# Reshaping a helical minibinder against an ArsR family regulator

Our target was an ArsR family transcriptional regulator from Microbacteriaceae, possibly one domain of it: MHPFEVLAEPVRRRLVEILASGEHTTGELEGVITTEFGVGRTAVQHHLRSLRDAGWIDSRDDWPNRCHHLRHGVIEHIEGYVFDLRRLWDQRVGWNGEEQSPFEPQHTRKGKRGHRRDPDDIWLHALD

We started from this 64-residue minibinder: MSREEKYRELLEAIAMIHEYYKSRGELRQFVEFTAYLVKRVLGVEVSEREALEIAKEAVRLARQ

Co-folded model of the target and the binder:
Amino acid sequence: MHPFEVLAEPVRRRLVEILASGEHTTGELEGVITTEFGVGRTAVQHHLRSLRDAGWIDSRDDWPNRCHHLRHGVIEHIEGYVFDLRRLWDQRVGWNGEEQSPFEPQHTRKGKRGHRRDPDDIWLHALD
Amino acid sequence: MSREEKYRELLEAIAMIHEYYKSRGELRQFVEFTAYLVKRVLGVEVSEREALEIAKEAVRLARQ
């Protein structure tokens, strides 16, 4: 799931913000969310399950509580999309309509970025 | 936090985000972003080849 799709839902976005500060119990999260959004505890537990299914949180039992935390990589996942957009933006060229043809930023700049040999070969089995 | 702890957490992050890039067929972007993360977190500039090796280590450790 795209990170911005996960964050588009206001309750999930707020849960991520709270968990960014540290580990919290289900009861702590429910208390904040039900107060702020006027939703029931079942809706909060549904959103927590959605975050777990997306691989964004882990949960552990610490009887009588259940605790949740952001997994390492959540923030970096969000940042990766922004990183990708920034690279596109930094390499943008002037736009003056379709009839003047969008331009390939890499082709006007002779350099290493436009000179990669068969780039998929070095990754083909890298992460098997 | 110690450099060792920072590196361990970085490897966990790299392993997690690799699933997203792999699902999109964007492994080159993944390696470029990995190099960026290494520089930001550890202050070490690495080549694409070095970043790929770090990413392979991260994925390997996550499978254990």
């Amino acid at each position: 799931m795209h990170p911005f799709e996960v964050l588009a839902e206001p309750v999930r976005r707020r849960l991520v913000e709270i968990l960014a500060s540290g580990e919290h119990t289900t009861g702590e999260l429910e208390g904040v969310i039900t107060t702020e959004f006027g939703v029931g505890r079942t809706a909060v537990q549904h959103h927590l399950r959605s975050l777990r299914d997306a691989g964004w949180i882990d949960s552990r039992d610490d009887w009588p509580n259940r605790c949740h935390h952001l997994r390492h990589g959540v923030i970096e996942h969000i940042e990766g999309y922004v990183f990708d957009l920034r690279r596109l933006w930094d390499q943008r060229v002037g736009w003056n309509g379709e009839e003047q043809s969008p331009f390939e930023p890499q082709h006007t700049r002779k350099g290493k970025r436009g000179h990669r040999r068969d780039p998929d070969d070095i990754w083909l089995h890298a992460l098997d | 936090m110690s450099r060792e702890e920072k590196y361990r957490e970085l490897l966990e992050a790299i392993a997690m985000i690799h699933e997203y890039y792999k699902s999109r067929g964007e492994l080159r972007q993944f390696v470029e972003f990995t190099a960026y993360l290494v520089k930001r977190v550890l202050g070490v500039e690495v080549s694409e080849r070095e970043a790929l090796e770090i990413a392979k280590e991260a994925v390997r450790l996550a499978r254990q």

The site had three parts on the target: a patch around Gly55 and His72, an acid-rich helix carrying Glu76, Glu79 and Asp84, and a greasy stretch around Trp123 and Leu127. The binder met them with three helices.

All structures and binding changes here were computed from modeled interfaces, and none was measured. Each design was made from, and compared with, the best one so far, the parent sequence.

## 1. V31I

We begin in binder helix 2, where Val31 rested against target Trp123. Predicted affinity following V31I, with the parent sequence as reference, was maintained, so the parent stayed. Ile31 only grazed target Leu127, and binder His18 lost its contact with that leucine. The extra carbon apparently bought nothing.

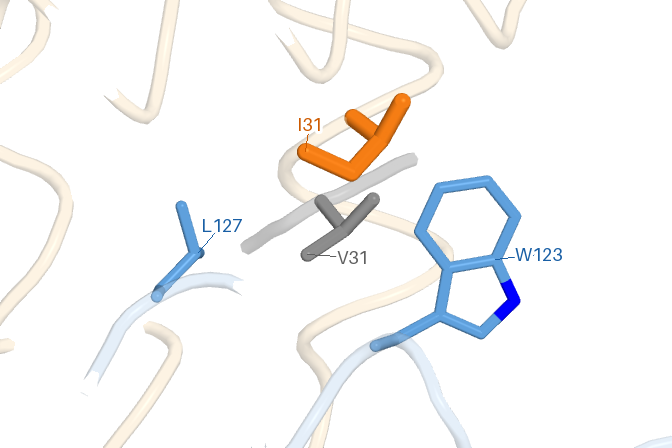
V31I near target Trp123 and Leu127, with the old side chain gray, the new one orange and target residues blue. These views use one predicted model apiece and draw its polar contacts as dashes; a bond that most other predictions lack is treated as absent in the text.

## 2. M16Y

Met16, in binder helix 1, lay against target Trp56, Gly73 and Val74. There was reason to expect that M16Y made binding stronger, and it became the parent sequence. Tyr16 covered target Gly55 and Arg71 through Val74, and hydrogen-bonded to the Gly55 backbone. Glycines leave backbone exposed, which probably suited a flat ring with a polar tip.

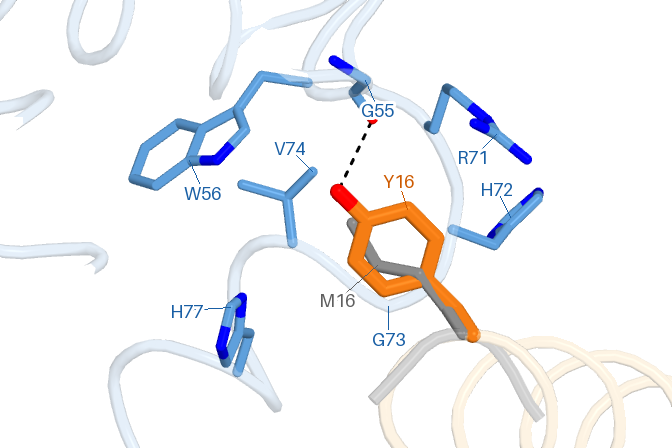
M16Y among target Gly55, Trp56, Arg71, His72, Gly73, Val74 and His77.

## 3. Y16R+E32P+F33L

Besides that tyrosine, this design changed binder Glu32, salt-bridged to target Arg87, and Phe33, lying across target Glu76, Glu79, Gly80 and Phe83. The modeled combination appeared to impair binding severely. No reliable pose emerged. Two rings were gone and proline tends to break helices, so any of the three could have been responsible.

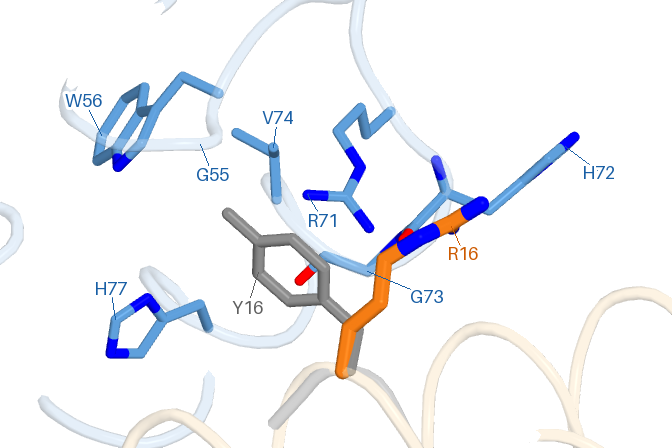
Y16R laid onto the parent's pose, near target Gly55, Trp56 and Arg71 through Val74.

## 4. A13E+I17T+Y36Q

Binder Ala13 touched target Glu76, Ile17 touched Glu76 and His77, and Tyr36 hydrogen-bonded to Glu79 while leaning on Phe83. In silico, this variant's affinity declined sharply relative to the parent sequence. Its placement was uncertain. Charge repulsion at position 13 and lost packing at 17 and 36 were all plausible causes.

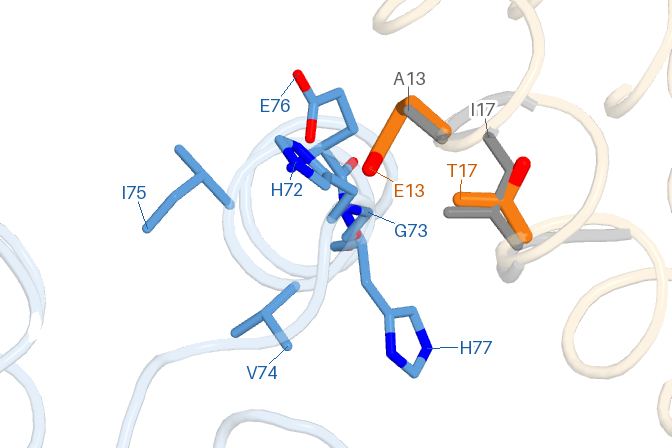
A13E and I17T laid onto the parent's pose, beside target His72 through His77.

## 5. A13E+R24I+R28E

Here binder Ala13, beside target Glu76, changed along with two arginines. Arg24 brushed target Gln106, while Arg28 paired with Asp120 and lay on Trp123. In terms of predicted binding, this was a long step backward. The model found no convincing arrangement, perhaps because both new glutamates would have faced target acids.

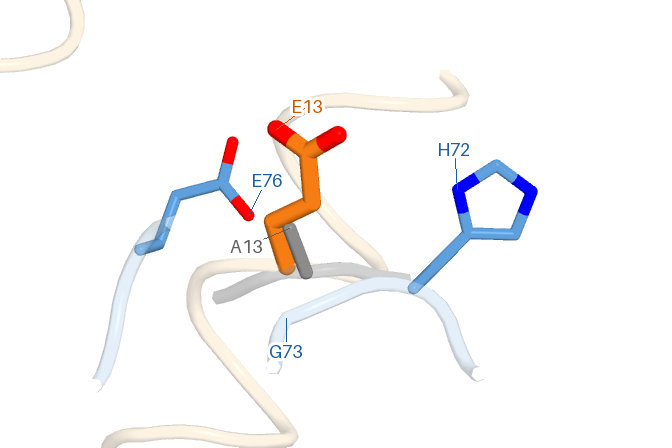
A13E with target His72, Gly73 and Glu76.

## 6. E9Y+Y36E+E48R

Binder Glu9 sat against target His72, Tyr36 held Glu79 and Phe83, and Glu48 skimmed Trp123. As a result of these replacements, computed affinity fell steeply. Without a dependable pose, I can only suggest that Glu36 repelled the target glutamate to which tyrosine had bonded.

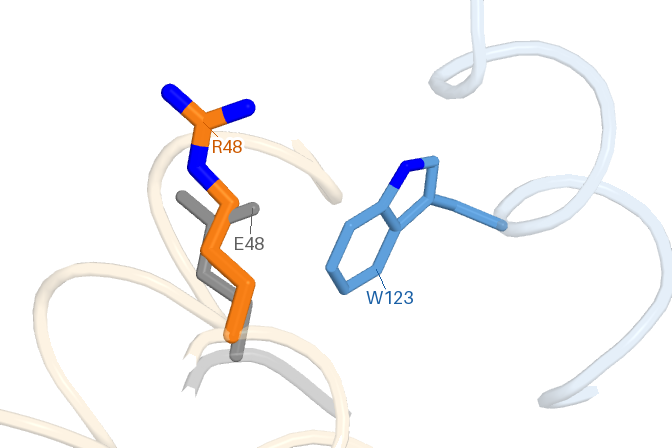
E48R beside target Trp123.

## 7. R40K+V41R+V59I

In binder helix 2, Arg40 formed a salt bridge with target Glu79, and Val41 had no steady partner. In helix 3, Val59 just reached target Leu127. Predicted affinity following these replacements increased, giving a new parent sequence.

Lys40 kept the bridge, Arg41 added one to target Glu76, and Ile59 settled against Leu127. Another positive charge facing the acidic helix is an attractive explanation, though no replacement was tested alone.

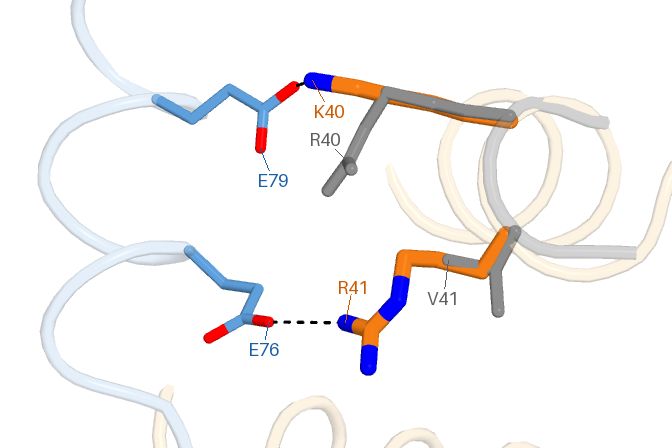
R40K and V41R opposite target Glu76 and Glu79.

## 8. I17A

Now take binder Ile17 by itself, nestled against target Glu76 and His77. There was reason to expect that I17A made binding much weaker. The complex had no trustworthy pose, suggesting that the carbons removed had filled space the interface depended on.

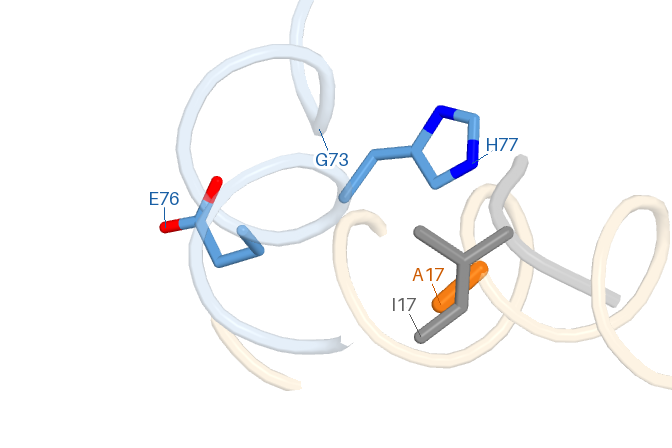
I17A near target Gly73, Glu76 and His77.

## 9. F33W

Binder Phe33 lay over target Gly80, between Glu79 and Phe83. F33W, modeled alone, appeared to impair binding greatly. The binder could not be placed reliably. The hollow above that glycine may have fitted a phenyl ring closely, leaving little tolerance for another shape.

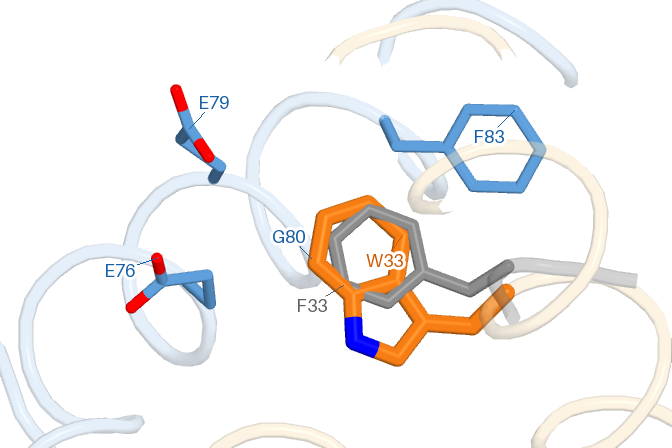
F33W with target Glu76, Glu79, Gly80 and Phe83.

## 10. Y21R+R24K+L52I

Binder Tyr21 hydrogen-bonded to target Asp84 and the Gly80 backbone. Arg24 sat near the like-charged target Arg109, and Leu52 touched Trp123, Ala126 and Leu127. In silico, this variant's affinity improved greatly, and it became the parent sequence.

Arg21 kept the backbone bond and made a salt bridge to target Asp84. Lys24 had no steady contact, and Ile52 retained only Trp123. Binder His18 also gained a hydrogen bond to the target Leu127 backbone, while Ile59 lost touch with that residue. Better charge matching probably helped, but the credit belongs to the set.

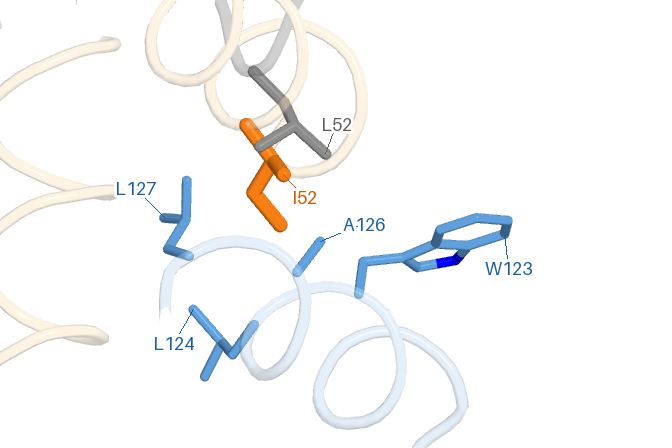
L52I near target Trp123, Leu124, Ala126 and Leu127.

## 11. Y16F+Q29E+I52L

Binder Tyr16 bonded to the target Gly55 backbone, Gln29 lay against Asp84, and Ile52 against Trp123. In terms of predicted binding, this design was a large step backward.

Phe16 kept the packing but lacked the hydrogen bond. Glu29 paired with target Arg87, and Leu52 regained Ala126 and Leu127. Elsewhere, binder His18 lost its backbone bond and Arg28 its bridge to target Asp121. The lost polar bonds may have outweighed the new contacts.

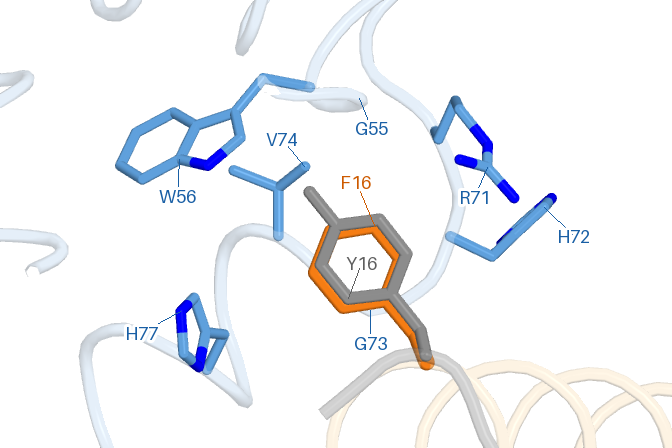
Y16F among target Gly55, Trp56, Arg71 through Val74, and His77.

## 12. E9D+R41G+I52A

Binder Glu9 touched target His72, Arg41 now bridged both Glu76 and Glu79, and Ile52 touched Trp123. As a result of shortening all three, computed affinity dropped heavily. No clear pose remained. Glycine could make neither bridge and may have loosened the helix, although the other truncations could also have mattered.

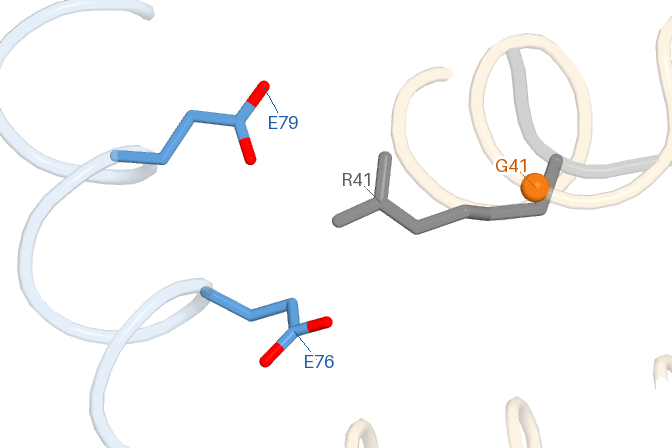
R41G laid onto the parent's pose, opposite target Glu76 and Glu79.

## 13. Q29E+F33W+E48Q

Binder Gln29 met target Asp84, Phe33 covered Gly80 and its neighbors, and Glu48 sat near the like-charged Asp120. Predicted affinity following these replacements decreased markedly. The pose was unresolved. F33W had done similar damage alone, so it may have masked any benefit from neutralizing Glu48.

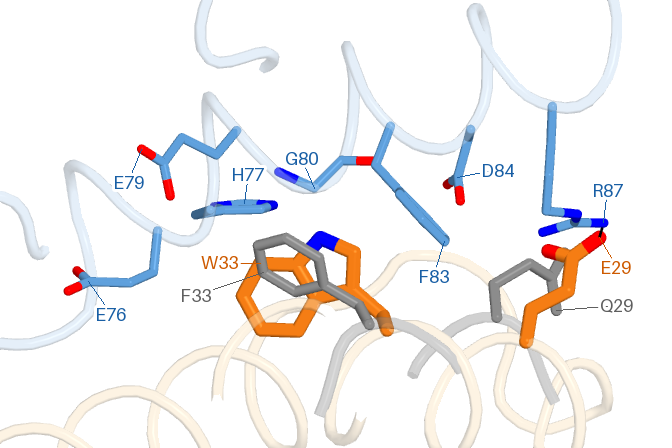
F33W and Q29E along target Glu76, His77, Glu79, Gly80, Phe83, Asp84 and Arg87.

## 14. I17H

We return to binder Ile17, against target Glu76 and His77. There was reason to expect that I17H made binding far weaker. His17 only grazed those two residues and target Gly80. Together with the alanine result, this suggested a need for a branched, nonpolar side chain that fills the space.

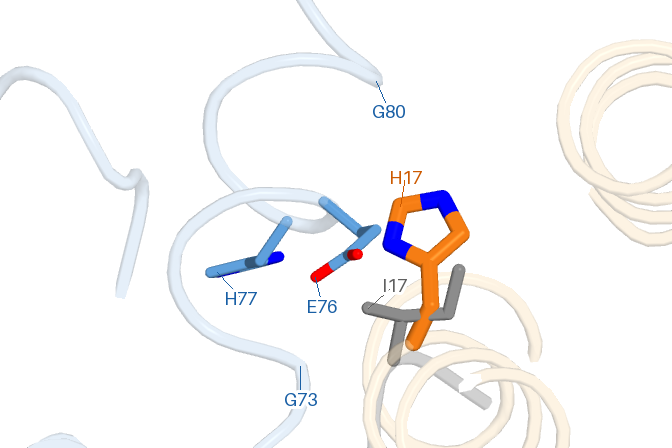
I17H near target Gly73, Glu76, His77 and Gly80.

## 15. E12P+E26M+F33M

Binder Glu12 touched target His72, the loop residue Glu26 lay near the like-charged Asp84, and Phe33 covered Gly80. The modeled trio appeared to impair binding badly. No credible pose was found. A proline within helix 1 or the missing ring could have outweighed any relief of repulsion.

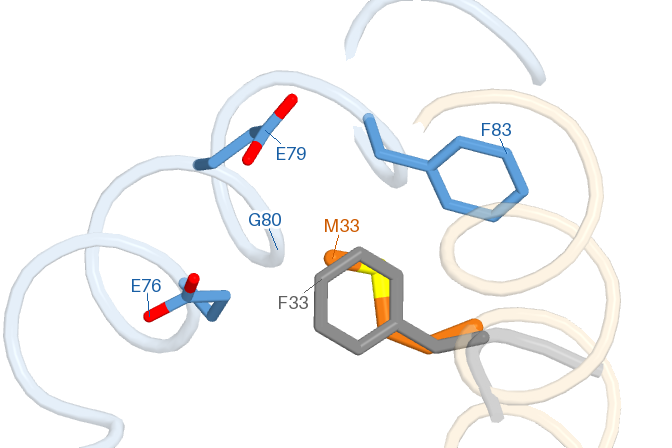
F33M with target Glu76, Glu79, Gly80 and Phe83.

## 16. A13V+Y36V+K56F

Binder Ala13 met target Glu76, Tyr36 held Glu79 and Phe83, and Lys56 rested on Ala126. In silico, this variant's affinity declined steeply. Its position was again uncertain. Valine could have crowded position 13 and could not supply the hydrogen bond at 36, while the effect of Phe56 remained unclear.

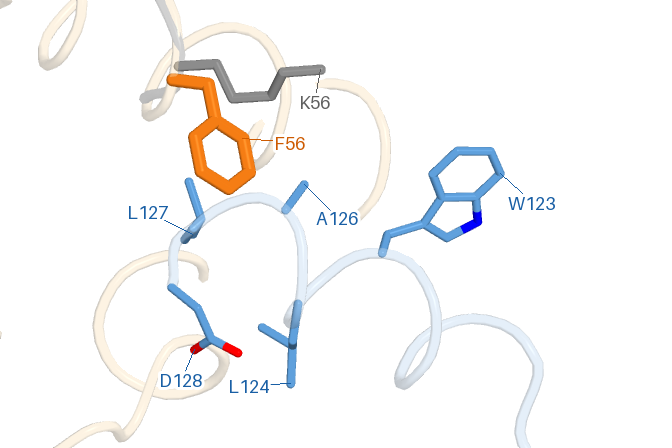
K56F laid onto the parent's pose, near target Trp123, Leu124, Ala126, Leu127 and Asp128.

## 17. A13G+Y16W+F30M

Binder Ala13 touched target Glu76, Tyr16 bonded to the Gly55 backbone, and Phe30 lay on Leu127. In terms of predicted binding, this was a major step backward. Gly13 only brushed target His72 and Gly73, Trp16 reached Trp56 but made no bond to Gly55, and Met30 had no steady contact. Each loss may have contributed.

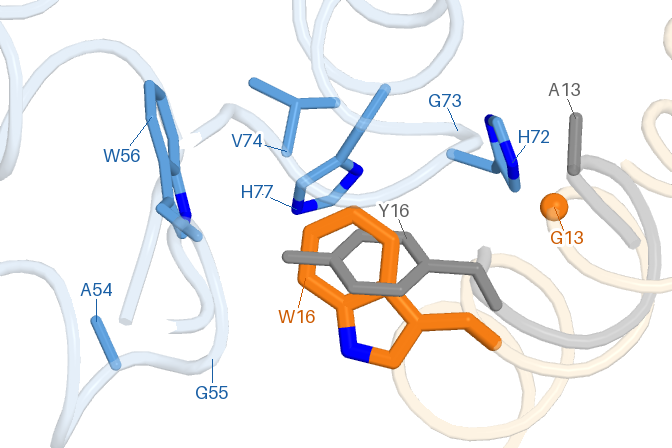
Y16W and A13G near target Ala54 through Trp56, His72 through Val74, and His77.

## What this target wants

The best sequence came from design 10 and carried M16Y+Y21R+R24K+R40K+V41R+L52I+V59I: MSREEKYRELLEAIAYIHEYRKSKGELRQFVEFTAYLVKKRLGVEVSEREAIEIAKEAIRLARQ

Its modeled interface was confident, and it was predicted to bind far better than the start.

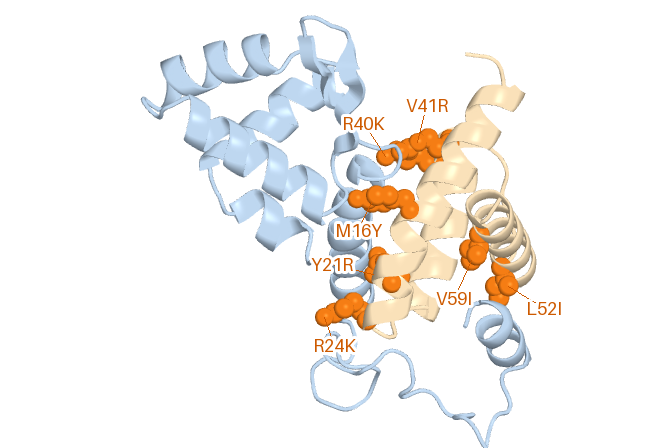
The final complex, with the target pale blue, the binder pale orange and side chains that differ from the start as orange spheres.

The clearest lessons came from single replacements. The predictions favored tyrosine at binder position 16, bonding to the target Gly55 backbone, isoleucine at 17 against Glu76 and His77, and phenylalanine at 33 over Gly80.

Combined replacements gave less certain guidance. They favored positive side chains at binder positions 21, 40 and 41, facing target Asp84, Glu79 and Glu76. They also supported keeping binder Ala13 small, Tyr36 bonded to target Glu79, and nonpolar side chains at 30 and 52 against Leu127 and Trp123.

On these predictions, avoid shrinking position 17 or making it polar, enlarging the ring at 33, and giving up the hydroxyl at 16. Be wary, too, of prolines within the helices and of new acids facing the target's own.